Researcher: The target is a DNA-binding HTH domain-containing protein from Fastidiosibacteraceae, possibly just one domain of it: MAATMHYKLKPDEQSAETFPLREVVRKRVQHYYKMVSQEGLNPDDVYELIMEETECPMIEATMDFTGGNQSRSARILGLNRGTFRKKLEQYNMLEAEDESPLK

The starting design is an antibody Fv: VH: QVQLVQSGAEVKKPGSSVKVSCKAFGGNLKRWAFSWVRQAPGQGLEWMGRIDLAFVERNYAQKFQGRVTLIADKSTNTAYMELSSLRSEDTAVYYCAGGRGSYSYYGMAIWGQGTMVTVSS VL: DIQMTQSPSSLSASVGDRVTITCRASQGIDKYLAWYQQKPEKAPKSLIYAASRLQSGVPSRFSGSGSGTDFTLTISSLQPEDFATYYCQQSFGNTWTFGGGTKVEIK

The predicted pose of the binder on its target:
């Protein structure tokens, strides 16, 4: 598995592209609970953890699709521009104002 | 701002183990991932492995699989790297480095000062 | 493991020169590439992450470009403090790897 939360199917990455998204998410969350249990840890902040891990790459992929067009990306994602820009700041994707990207 | 402070230099005999600590100040490690990177004298950087505290995952470079163990203690804000079966070729400066959240997948923003480990008979 | 081939291994340049360093991955790594600067006896310093994004506090004379397999670090006008060794590093796979490094020396 790559350094991300979801399992990357190697060497056939096309399986990840065609496997039902809901099942990919289910399996990775189940895997997280398995790892936490095996380590004797308690789950913590799981909602925020999973949302950040899925939302960031979704925004990145949309920005790539639009060639970096923030207005179009926001529209495609169904987010108003203020909300979208706030998420870009949260994920340090405001290239013109690249300040302290890791907080 | 987070700072990573590593334990002091160590001199070890071949066949022994070393455990280097990396303590975080100015923040907590709750959603961090850490890499350990070493540099032999006059040589380049060599990635050894990574521990992801958010997803409870560990990945090791193939070269070190079986000899390196990465540990983190969130309660003391400290990460550890243990390297066993030391050889003279393991003489190097060992760095901890990392970052938090989804940005930890883009590289290592914060670096410790390094710990010299010398392996000599 | 994904192999990172960095070139040149060393170069000599004068203050004010444009310096270009390249890094090639053995397979596609999208934009999961970082650049580090290291001065003698010091820990590496992050310069660029995600192939092209400048780390906070890094001068704008540094720029990164590329995606997929071919990446470039450019210093548009070399300054005295830029004489150092530069490393690329991929973070795409389960295991990460550095390039061999490029030592930038005063001519």
């Amino acid at each position: 598995m790559a350094a991300t939360m979801h399992y990357k199917l190697k060497p056939d990455e096309q399986s990840a592209e065609t496997f039902p998204l809901r099942e990919v998410v289910r399996k990775r969350v189940q895997h997280y609970y398995k790892m936490v249990s095996q380590e004797g840890l308690n789950p913590d902040d799981v909602y925020e953890l999973i949302m950040e891990e899925t939302e960031c790459p979704m925004i990145e992929a949309t920005m790539d699709f639009t060639g970096g067009n923030q207005s179009r990306s926001a529209r495609i994602l169904g987010l108003n521009r203020g909300t979208f820009r706030k998420k870009l700041e949260q994920y340090n994707m405001l290239e013109a104002e690249d300040e302290s990207p890791l907080k | 701002q987070v700072q990573l402070v590593q334990s002091g230099a160590e001199v070890k005999k071949p066949g022994s183990s070393v455990k280097v600590s990396c303590k975080a100040f100015g923040g907590n490690l709750k959603r961090w991932a850490f890499s350990w990177v070493r540099q032999a004298p006059g040589q380049g950087l060599e990635w050894m492995g990574r521990i992801d505290l958010a997803f409870v995952e560990r990945n090791y470079a193939q070269k070190f699989q079986g000899r390196v163990t990465l540990i983190a203690d969130k309660s003391t804000n400290t990460a550890y790297m243990e390297l066993s079966s030391l050889r003279s070729e393991d003489t190097a400066v060992y760095y901890c480095a990392g970052g938090r959240g989804s940005y930890s997948y883009y590289g290592m923003a914060i670096w410790g000062q390094g710990t010299m480990v010398t392996v000599s008979s | 493991d994904i192999q990172m081939t960095q070139s040149p291994s060393s170069l000599s340049a004068s203050v004010g020169d444009r310096v270009t360093i390249t890094c090639r991955a053995s397979q596609g790594i999208d934009k999961y590439l970082a650049w580090y600067q290291q001065k003698p006896e010091k820990a590496p310093k992050s310069l660029i992450y995600a192939a092209s994004r400048l780390q906070s506090g890094v001068p704008s004379r540094f720029s990164g470009s590329g995606s997929g397999t071919d990446f470039t670090l450019t210093i548009s006008s070399l300054q005295p403090e830029d004489f150092a060794t530069y490393y690329c590093q991929q973070s795409f796979g389960n295991t990460w790897t550095f390039g061999g490094g490029t030592k930038v020396e005063i001519k």

How does it sit?

Modeller: Structures and outcomes here are all computed, not measured, and numbering runs sequentially along each chain. Heavy-chain Phe55 rests on target Leu49, Ile50 and Glu53. Heavy-chain Lys30, Arg31 and Arg58 form salt bridges with acidic target residues, and Glu57 pairs with target Arg28. CDR-H3 reaches target Cys56, Glu60, Tyr91 and Asn92, while the light chain bridges to Asp64 and Glu95.

Researcher: Light-chain Gly93 and Asn94, in CDR-L3, graze the target's N-terminus. Are G93I and N94S predicted to improve binding, or are they a liability?

Modeller: Neither; they look neutral, so the parent sequence stays. Ser94 meets target Tyr7 and Ile93 finds no steady partner, suggesting this edge matters little.

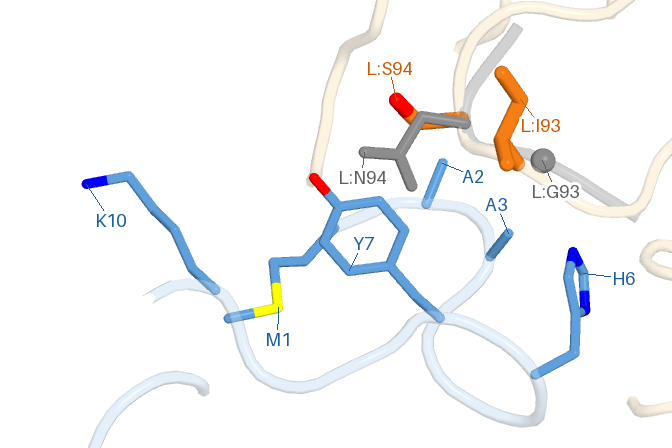
Light-chain G93I and N94S near target Ala2, Ala3 and Tyr7, with old side chains gray, new ones orange and target residues blue. These views use one predicted model apiece and draw its polar contacts as dashes; some don't hold up in repeat predictions, and the text doesn't count them.

Researcher: Heavy-chain Phe55 covers target Leu49 and Ile50, while Tyr103 packs against Tyr91 and Asn92 and hydrogen-bonds to their backbone. Would the F55D, Y103M variant be a stronger or weaker candidate?

Modeller: Weaker, by prediction. The pose moves, Asp55 pairs with target Arg28, and Met103 touches Cys56 and Met93. Heavy-chain Glu57 loses Arg28, so the new bridge probably does little to repay the lost packing and hydrogen bonds.

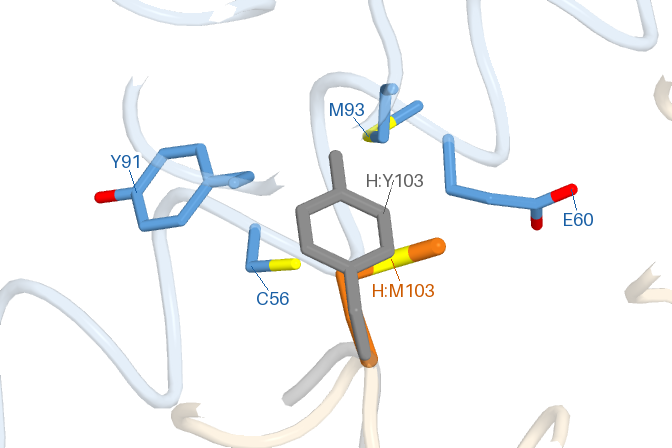
Heavy-chain Y103M near target Cys56, Tyr91 and Met93, with the old binder overlaid on the new pose.

Researcher: Heavy-chain Arg58 bridges to target Glu39. How would R58P, with F55Y at the Leu49 patch, change the modelled interaction?

Modeller: It would weaken it. No reliable pose emerges, so contacts cannot explain why. Proline removes a charge and might distort CDR-H2.

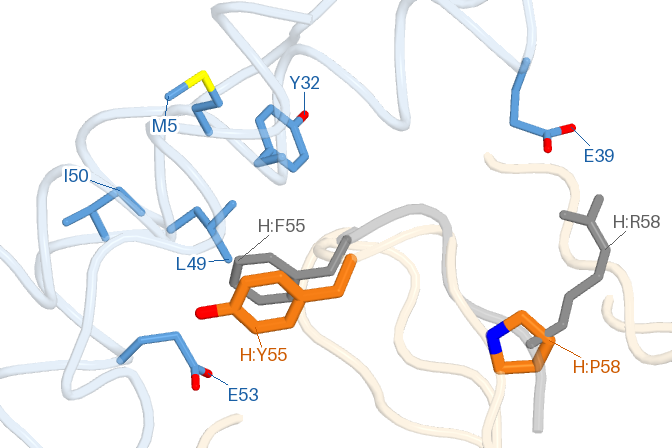
Heavy-chain F55Y and R58P with target Glu39, Leu49, Ile50 and Glu53.

Researcher: Heavy-chain Tyr103 lies against target Tyr91 and Asn92, and Tyr105 against Thr4. Do Y103Q and Y105R improve predicted binding?

Modeller: Yes, and this variant becomes the parent sequence. In a shifted pose, Gln103 hydrogen-bonds to target Asn92 and Arg105 brushes Glu53. Heavy-chain Tyr106 and light-chain Arg53 gain contacts with Glu60. Extra positive charge plausibly suits this acidic face, though neither substitution is isolated.

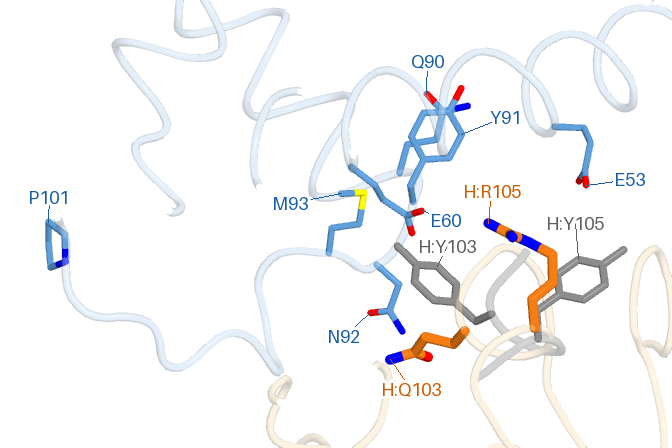
Heavy-chain Y103Q and Y105R near target Glu53, Glu60, Tyr91 and Asn92.

Researcher: Heavy-chain Tyr106 packs against and hydrogen-bonds to target Glu60; Met108 has no steady contact. Do Y106R and M108L impair predicted binding?

Modeller: No, they improve it, and both carry forward. Arg106 only skims target residues 92 to 95, and Leu108 makes no lasting contact. The gain may come from repositioning: heavy-chain Arg31 bridges to Asp45 and Arg100 meets Glu52, although the light chain loses bridges to Glu60 and Asp64.

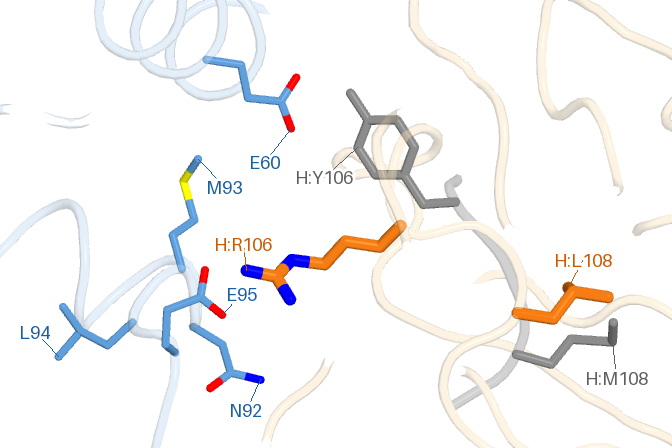
Heavy-chain Y106R and M108L with target Glu60 and Asn92 through Glu95.

Researcher: Heavy-chain Ala54 grazes target Tyr32 and Leu49, and light-chain framework Tyr49 hydrogen-bonds to Glu95. Say whether heavy-chain A54D with light-chain Y49V raises predicted binding.

Modeller: It doesn't; it lowers it. Asp54 presses against target Leu49, Val49 loses contact, and heavy-chain Lys30 and Arg31 lose bridges to Asp44 and Asp45, respectively, as the pose shifts. A carboxylate beside leucine and a missing hydrogen bond could both cost.

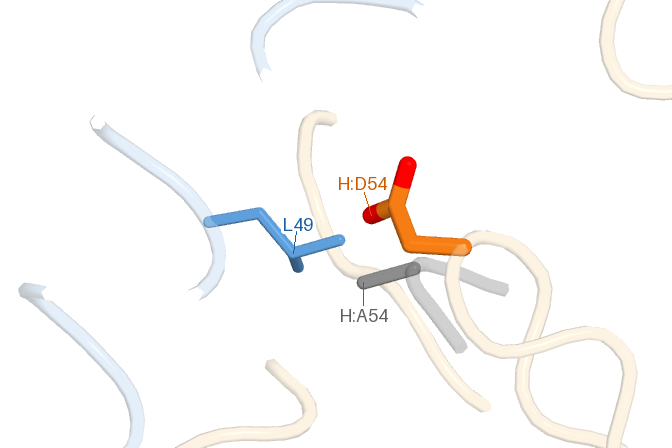
Heavy-chain A54D beside target Leu49.

Researcher: Take that lightly touching Ala54 again, and light-chain Thr95, which has no steady contact. Are heavy-chain A54G and light-chain T95I expected to help, or be a liability?

Modeller: They improve predicted binding and join the parent sequence. Gly54 still grazes target Tyr32 and Leu49, and Ile95 stays clear. Heavy-chain Arg105 gains a bridge to Glu60, while Lys30 loses Asp44. Glycine may let the loop settle, but the local contacts don't explain the gain.

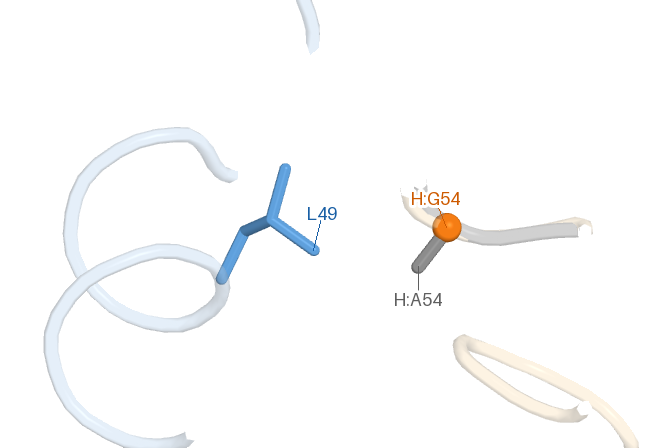
Heavy-chain A54G beside target Leu49.

Researcher: Heavy-chain Arg106 now hydrogen-bonds to the backbone of target Asn92; light-chain Ser56 has no steady partner. Would heavy-chain R106E with light-chain S56N make a stronger or weaker candidate?

Modeller: Weaker, the prediction suggests. Glu106 just brushes target Tyr91, Asn56 stays away, and heavy-chain Ser102 loses Glu52 in the altered pose. Glutamate cannot donate that hydrogen bond, and the acidic surface may repel it.

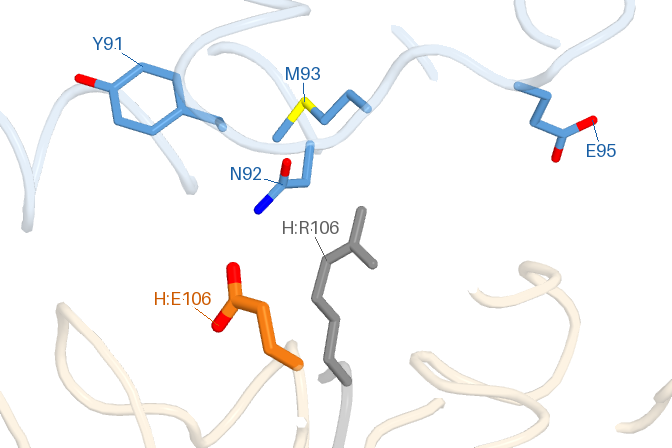
Heavy-chain R106E near target Tyr91, Asn92, Met93 and Glu95.

Researcher: Heavy-chain Lys30 bridges to target Asp45, while Ser102 hydrogen-bonds to Glu52 and touches Cys56. How would K30D and S102I change the modelled interaction?

Modeller: They would weaken it. The pose moves, Asp30 loses contact, and Ile102 packs against target Glu52 and Tyr91. That packing probably cannot replace two polar links.

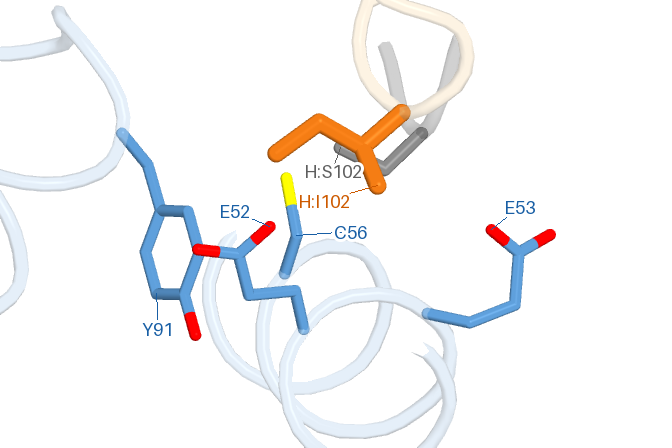
Heavy-chain S102I among target Glu52, Glu53, Cys56 and Tyr91.

Researcher: Heavy-chain Gly54 skims target Leu49, and Arg105 bridges to Glu60 and Asp64. Do the reversions G54A and R105Y improve predicted binding?

Modeller: No, they make it worse. Ala54 touches as lightly as glycine. Tyr105 lies against both target acids and hydrogen-bonds to Asp64, but lacks the charge, a likely cost. The shifted pose also breaks the bridge from light-chain Arg53 to Glu95.

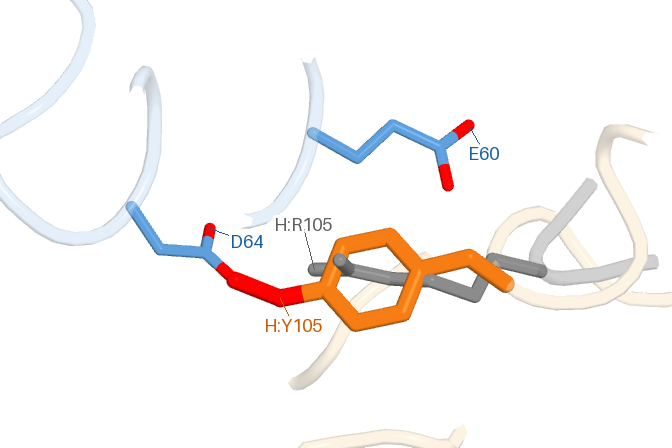
Heavy-chain R105Y beside target Glu60 and Asp64.

Researcher: Heavy-chain Gly54 borders target Leu49, which Phe55 covers along with Ile50 and Glu53. Do G54Y and F55L impair predicted binding?

Modeller: Yes, it is impaired. Tyr54 gains no real packing, Leu55 misses target Ile50, and the pose moves. Leucine may fill this patch less well, or tyrosine may disturb the loop.

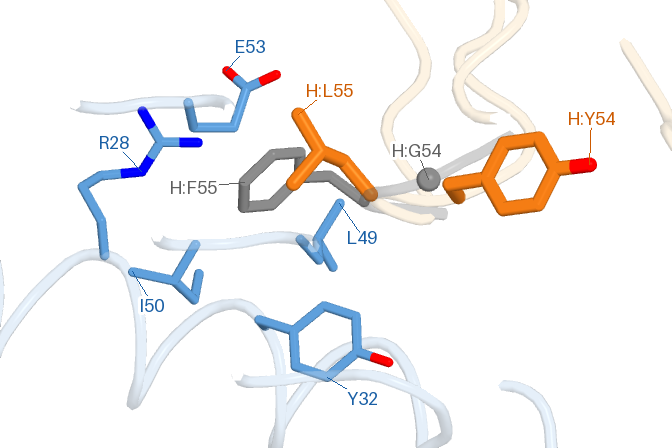
Heavy-chain G54Y and F55L near target Tyr32, Leu49, Ile50 and Glu53.

Researcher: Heavy-chain Ser102 hydrogen-bonds to target Glu52, and Arg105 pairs with Glu60 and Asp64. Say whether S102V with R105Y raises predicted binding.

Modeller: It doesn't; it lowers it. In a changed pose, Val102 packs against target Glu52, Glu53 and Cys56, and Tyr105 hydrogen-bonds to Glu60. Again, these acids seem to prefer a hydroxyl at 102 and a positive charge at 105.

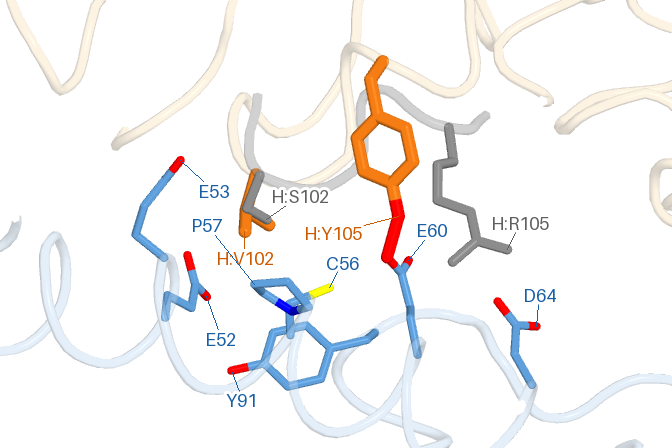
Heavy-chain S102V and R105Y with target Glu52, Cys56, Glu60 and Asp64.

Researcher: Heavy-chain Phe55 sits on the target's Leu49 patch, and Arg58 pairs with Glu39. Are F55W and R58Y predicted to help, or be a liability?

Modeller: A liability. Trp55 keeps the patch, adds target Arg28 and Tyr32, and hydrogen-bonds to Glu53. But Tyr58 hardly reaches Glu39, and heavy-chain Arg105 loses Glu60. The lost bridges may outweigh the broader packing.

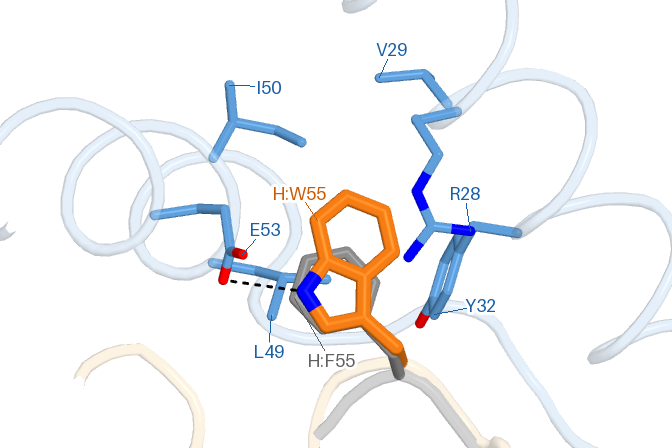
Heavy-chain F55W among target Arg28, Tyr32, Leu49, Ile50 and Glu53.

Researcher: Heavy-chain Gly54 grazes target Leu49, and Glu57 bridges to Arg28. Would the G54N, E57L variant be a stronger or weaker candidate?

Modeller: Weaker, as modelled. The pose shifts, Asn54 meets target Leu49, and Leu57 merely brushes His31. Leaving Arg28 without its acidic partner is a plausible cause.

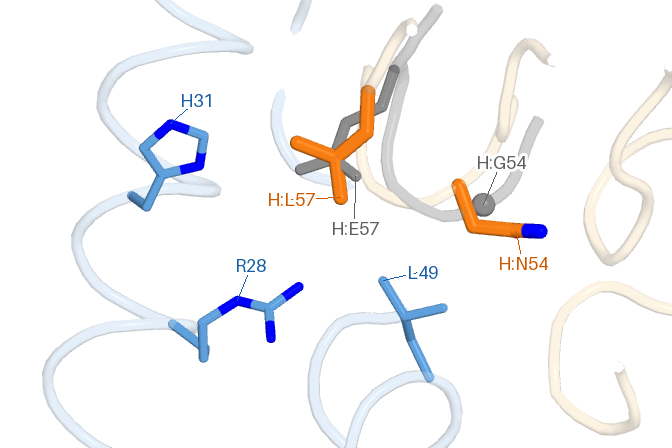
Heavy-chain G54N and E57L near target Arg28, His31 and Leu49.

Researcher: Heavy-chain Val56 packs against target Glu39 and Leu41, while Arg105 holds Glu60 and Asp64. How would V56A and R105D change the modelled interaction?

Modeller: They would weaken it greatly. The pose moves, Ala56 keeps only glancing contacts, and Asp105 lies close to target Glu60. Turning attraction into repulsion is the likeliest reason.

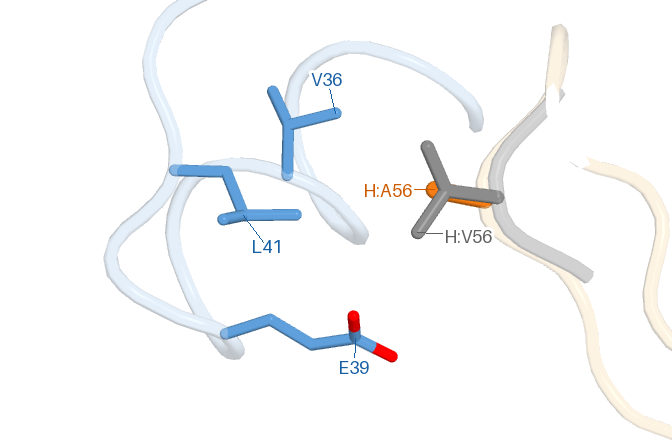
Heavy-chain V56A near target Val36, Glu39 and Leu41.

Researcher: Light-chain Arg53 bridges to target Glu95, and heavy-chain Gly54 skims Leu49. Does light-chain R53H with heavy-chain G54M improve predicted binding?

Modeller: No, it makes it worse. Met54 packs against target Leu49, but heavy-chain Arg31 loses both Leu49 and Asp45 as the pose shifts, perhaps through crowding. His53, shorter and mostly uncharged, loses contact.

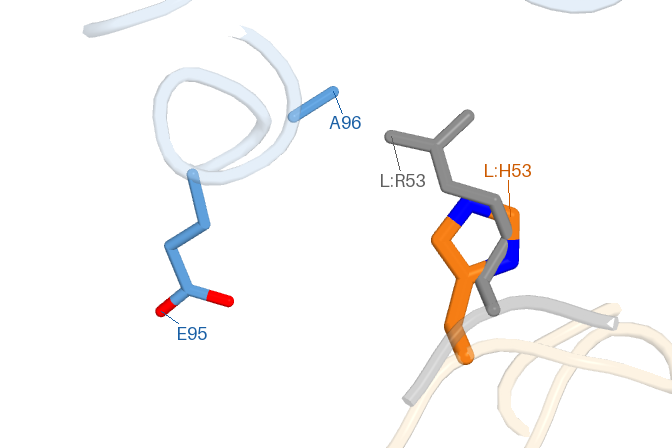
Light-chain R53H near target Glu95 and Ala96.

Researcher: Heavy-chain Val56 touches target Glu39 and Leu41, and Glu57 pairs with Arg28. Do V56A and E57D impair predicted binding?

Modeller: No; it is left about intact, and the parent sequence stays. Asp57 keeps the bridge, while Ala56 only brushes target Met35 and Val36. Alanine's apparent tolerance here points to R105D as the main cause of the earlier large drop.

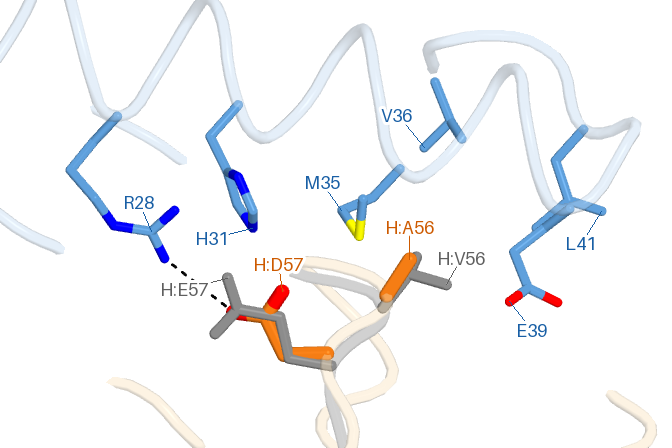
Heavy-chain V56A and E57D near target Arg28, Met35, Val36 and Glu39.

Researcher: Heavy-chain Arg31 bridges to target Asp45 and Glu52, while Gln103 touches Cys56 and hydrogen-bonds to the Tyr91 backbone. Say whether R31Y with Q103L raises predicted binding.

Modeller: It doesn't; it lowers it sharply. Tyr31 hydrogen-bonds to target Asp45 and packs against Glu48 and Leu49, while Leu103 only packs against Tyr91. The pose shifts, and heavy-chain Arg105 loses Glu60 and Asp64. Losing bridges from both loops probably explains the size of the drop.

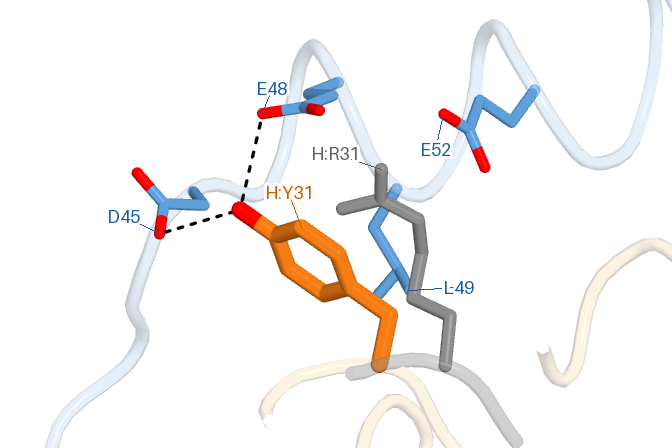
Heavy-chain R31Y among target Asp45, Glu48, Leu49 and Glu52.

Researcher: Which design is best overall?

Modeller: The one carrying heavy-chain A54G, Y103Q, Y105R, Y106R and M108L with light-chain T95I. Its predicted binding is far better than the start's, with moderate confidence in the interface: VH: QVQLVQSGAEVKKPGSSVKVSCKAFGGNLKRWAFSWVRQAPGQGLEWMGRIDLGFVERNYAQKFQGRVTLIADKSTNTAYMELSSLRSEDTAVYYCAGGRGSQSRRGLAIWGQGTMVTVSS VL: DIQMTQSPSSLSASVGDRVTITCRASQGIDKYLAWYQQKPEKAPKSLIYAASRLQSGVPSRFSGSGSGTDFTLTISSLQPEDFATYYCQQSFGNIWTFGGGTKVEIK

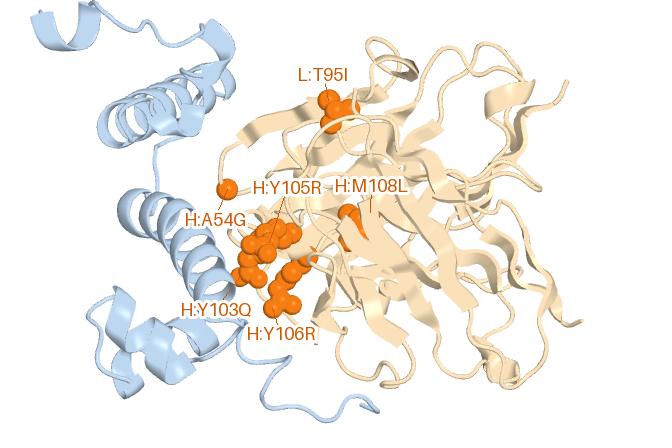
The final complex, target pale blue and binder pale orange, with side chains that differ from the start as orange spheres.

Researcher: What does this target want from a binder?

Modeller: The predictions favor positive charges along its acidic surface: heavy-chain Lys30 and Arg31 at Asp45, Arg31 and Arg100 at Glu52, Arg58 at Glu39, Arg105 at Glu60 and Asp64, and light-chain Arg53 at Glu95. Target Arg28 suits an acid at heavy-chain 57, either glutamate or aspartate.

In the heavy chain they also favor phenylalanine at 55 over target Leu49 and Ile50, glycine at 54, and hydrogen-bond donors at 102, 103 and 106. They disfavor acids at 30, 105 and 106, bulk at 54, and trading salt bridges or hydrogen bonds for packing. Because substitutions come in pairs, each single-position preference remains an inference.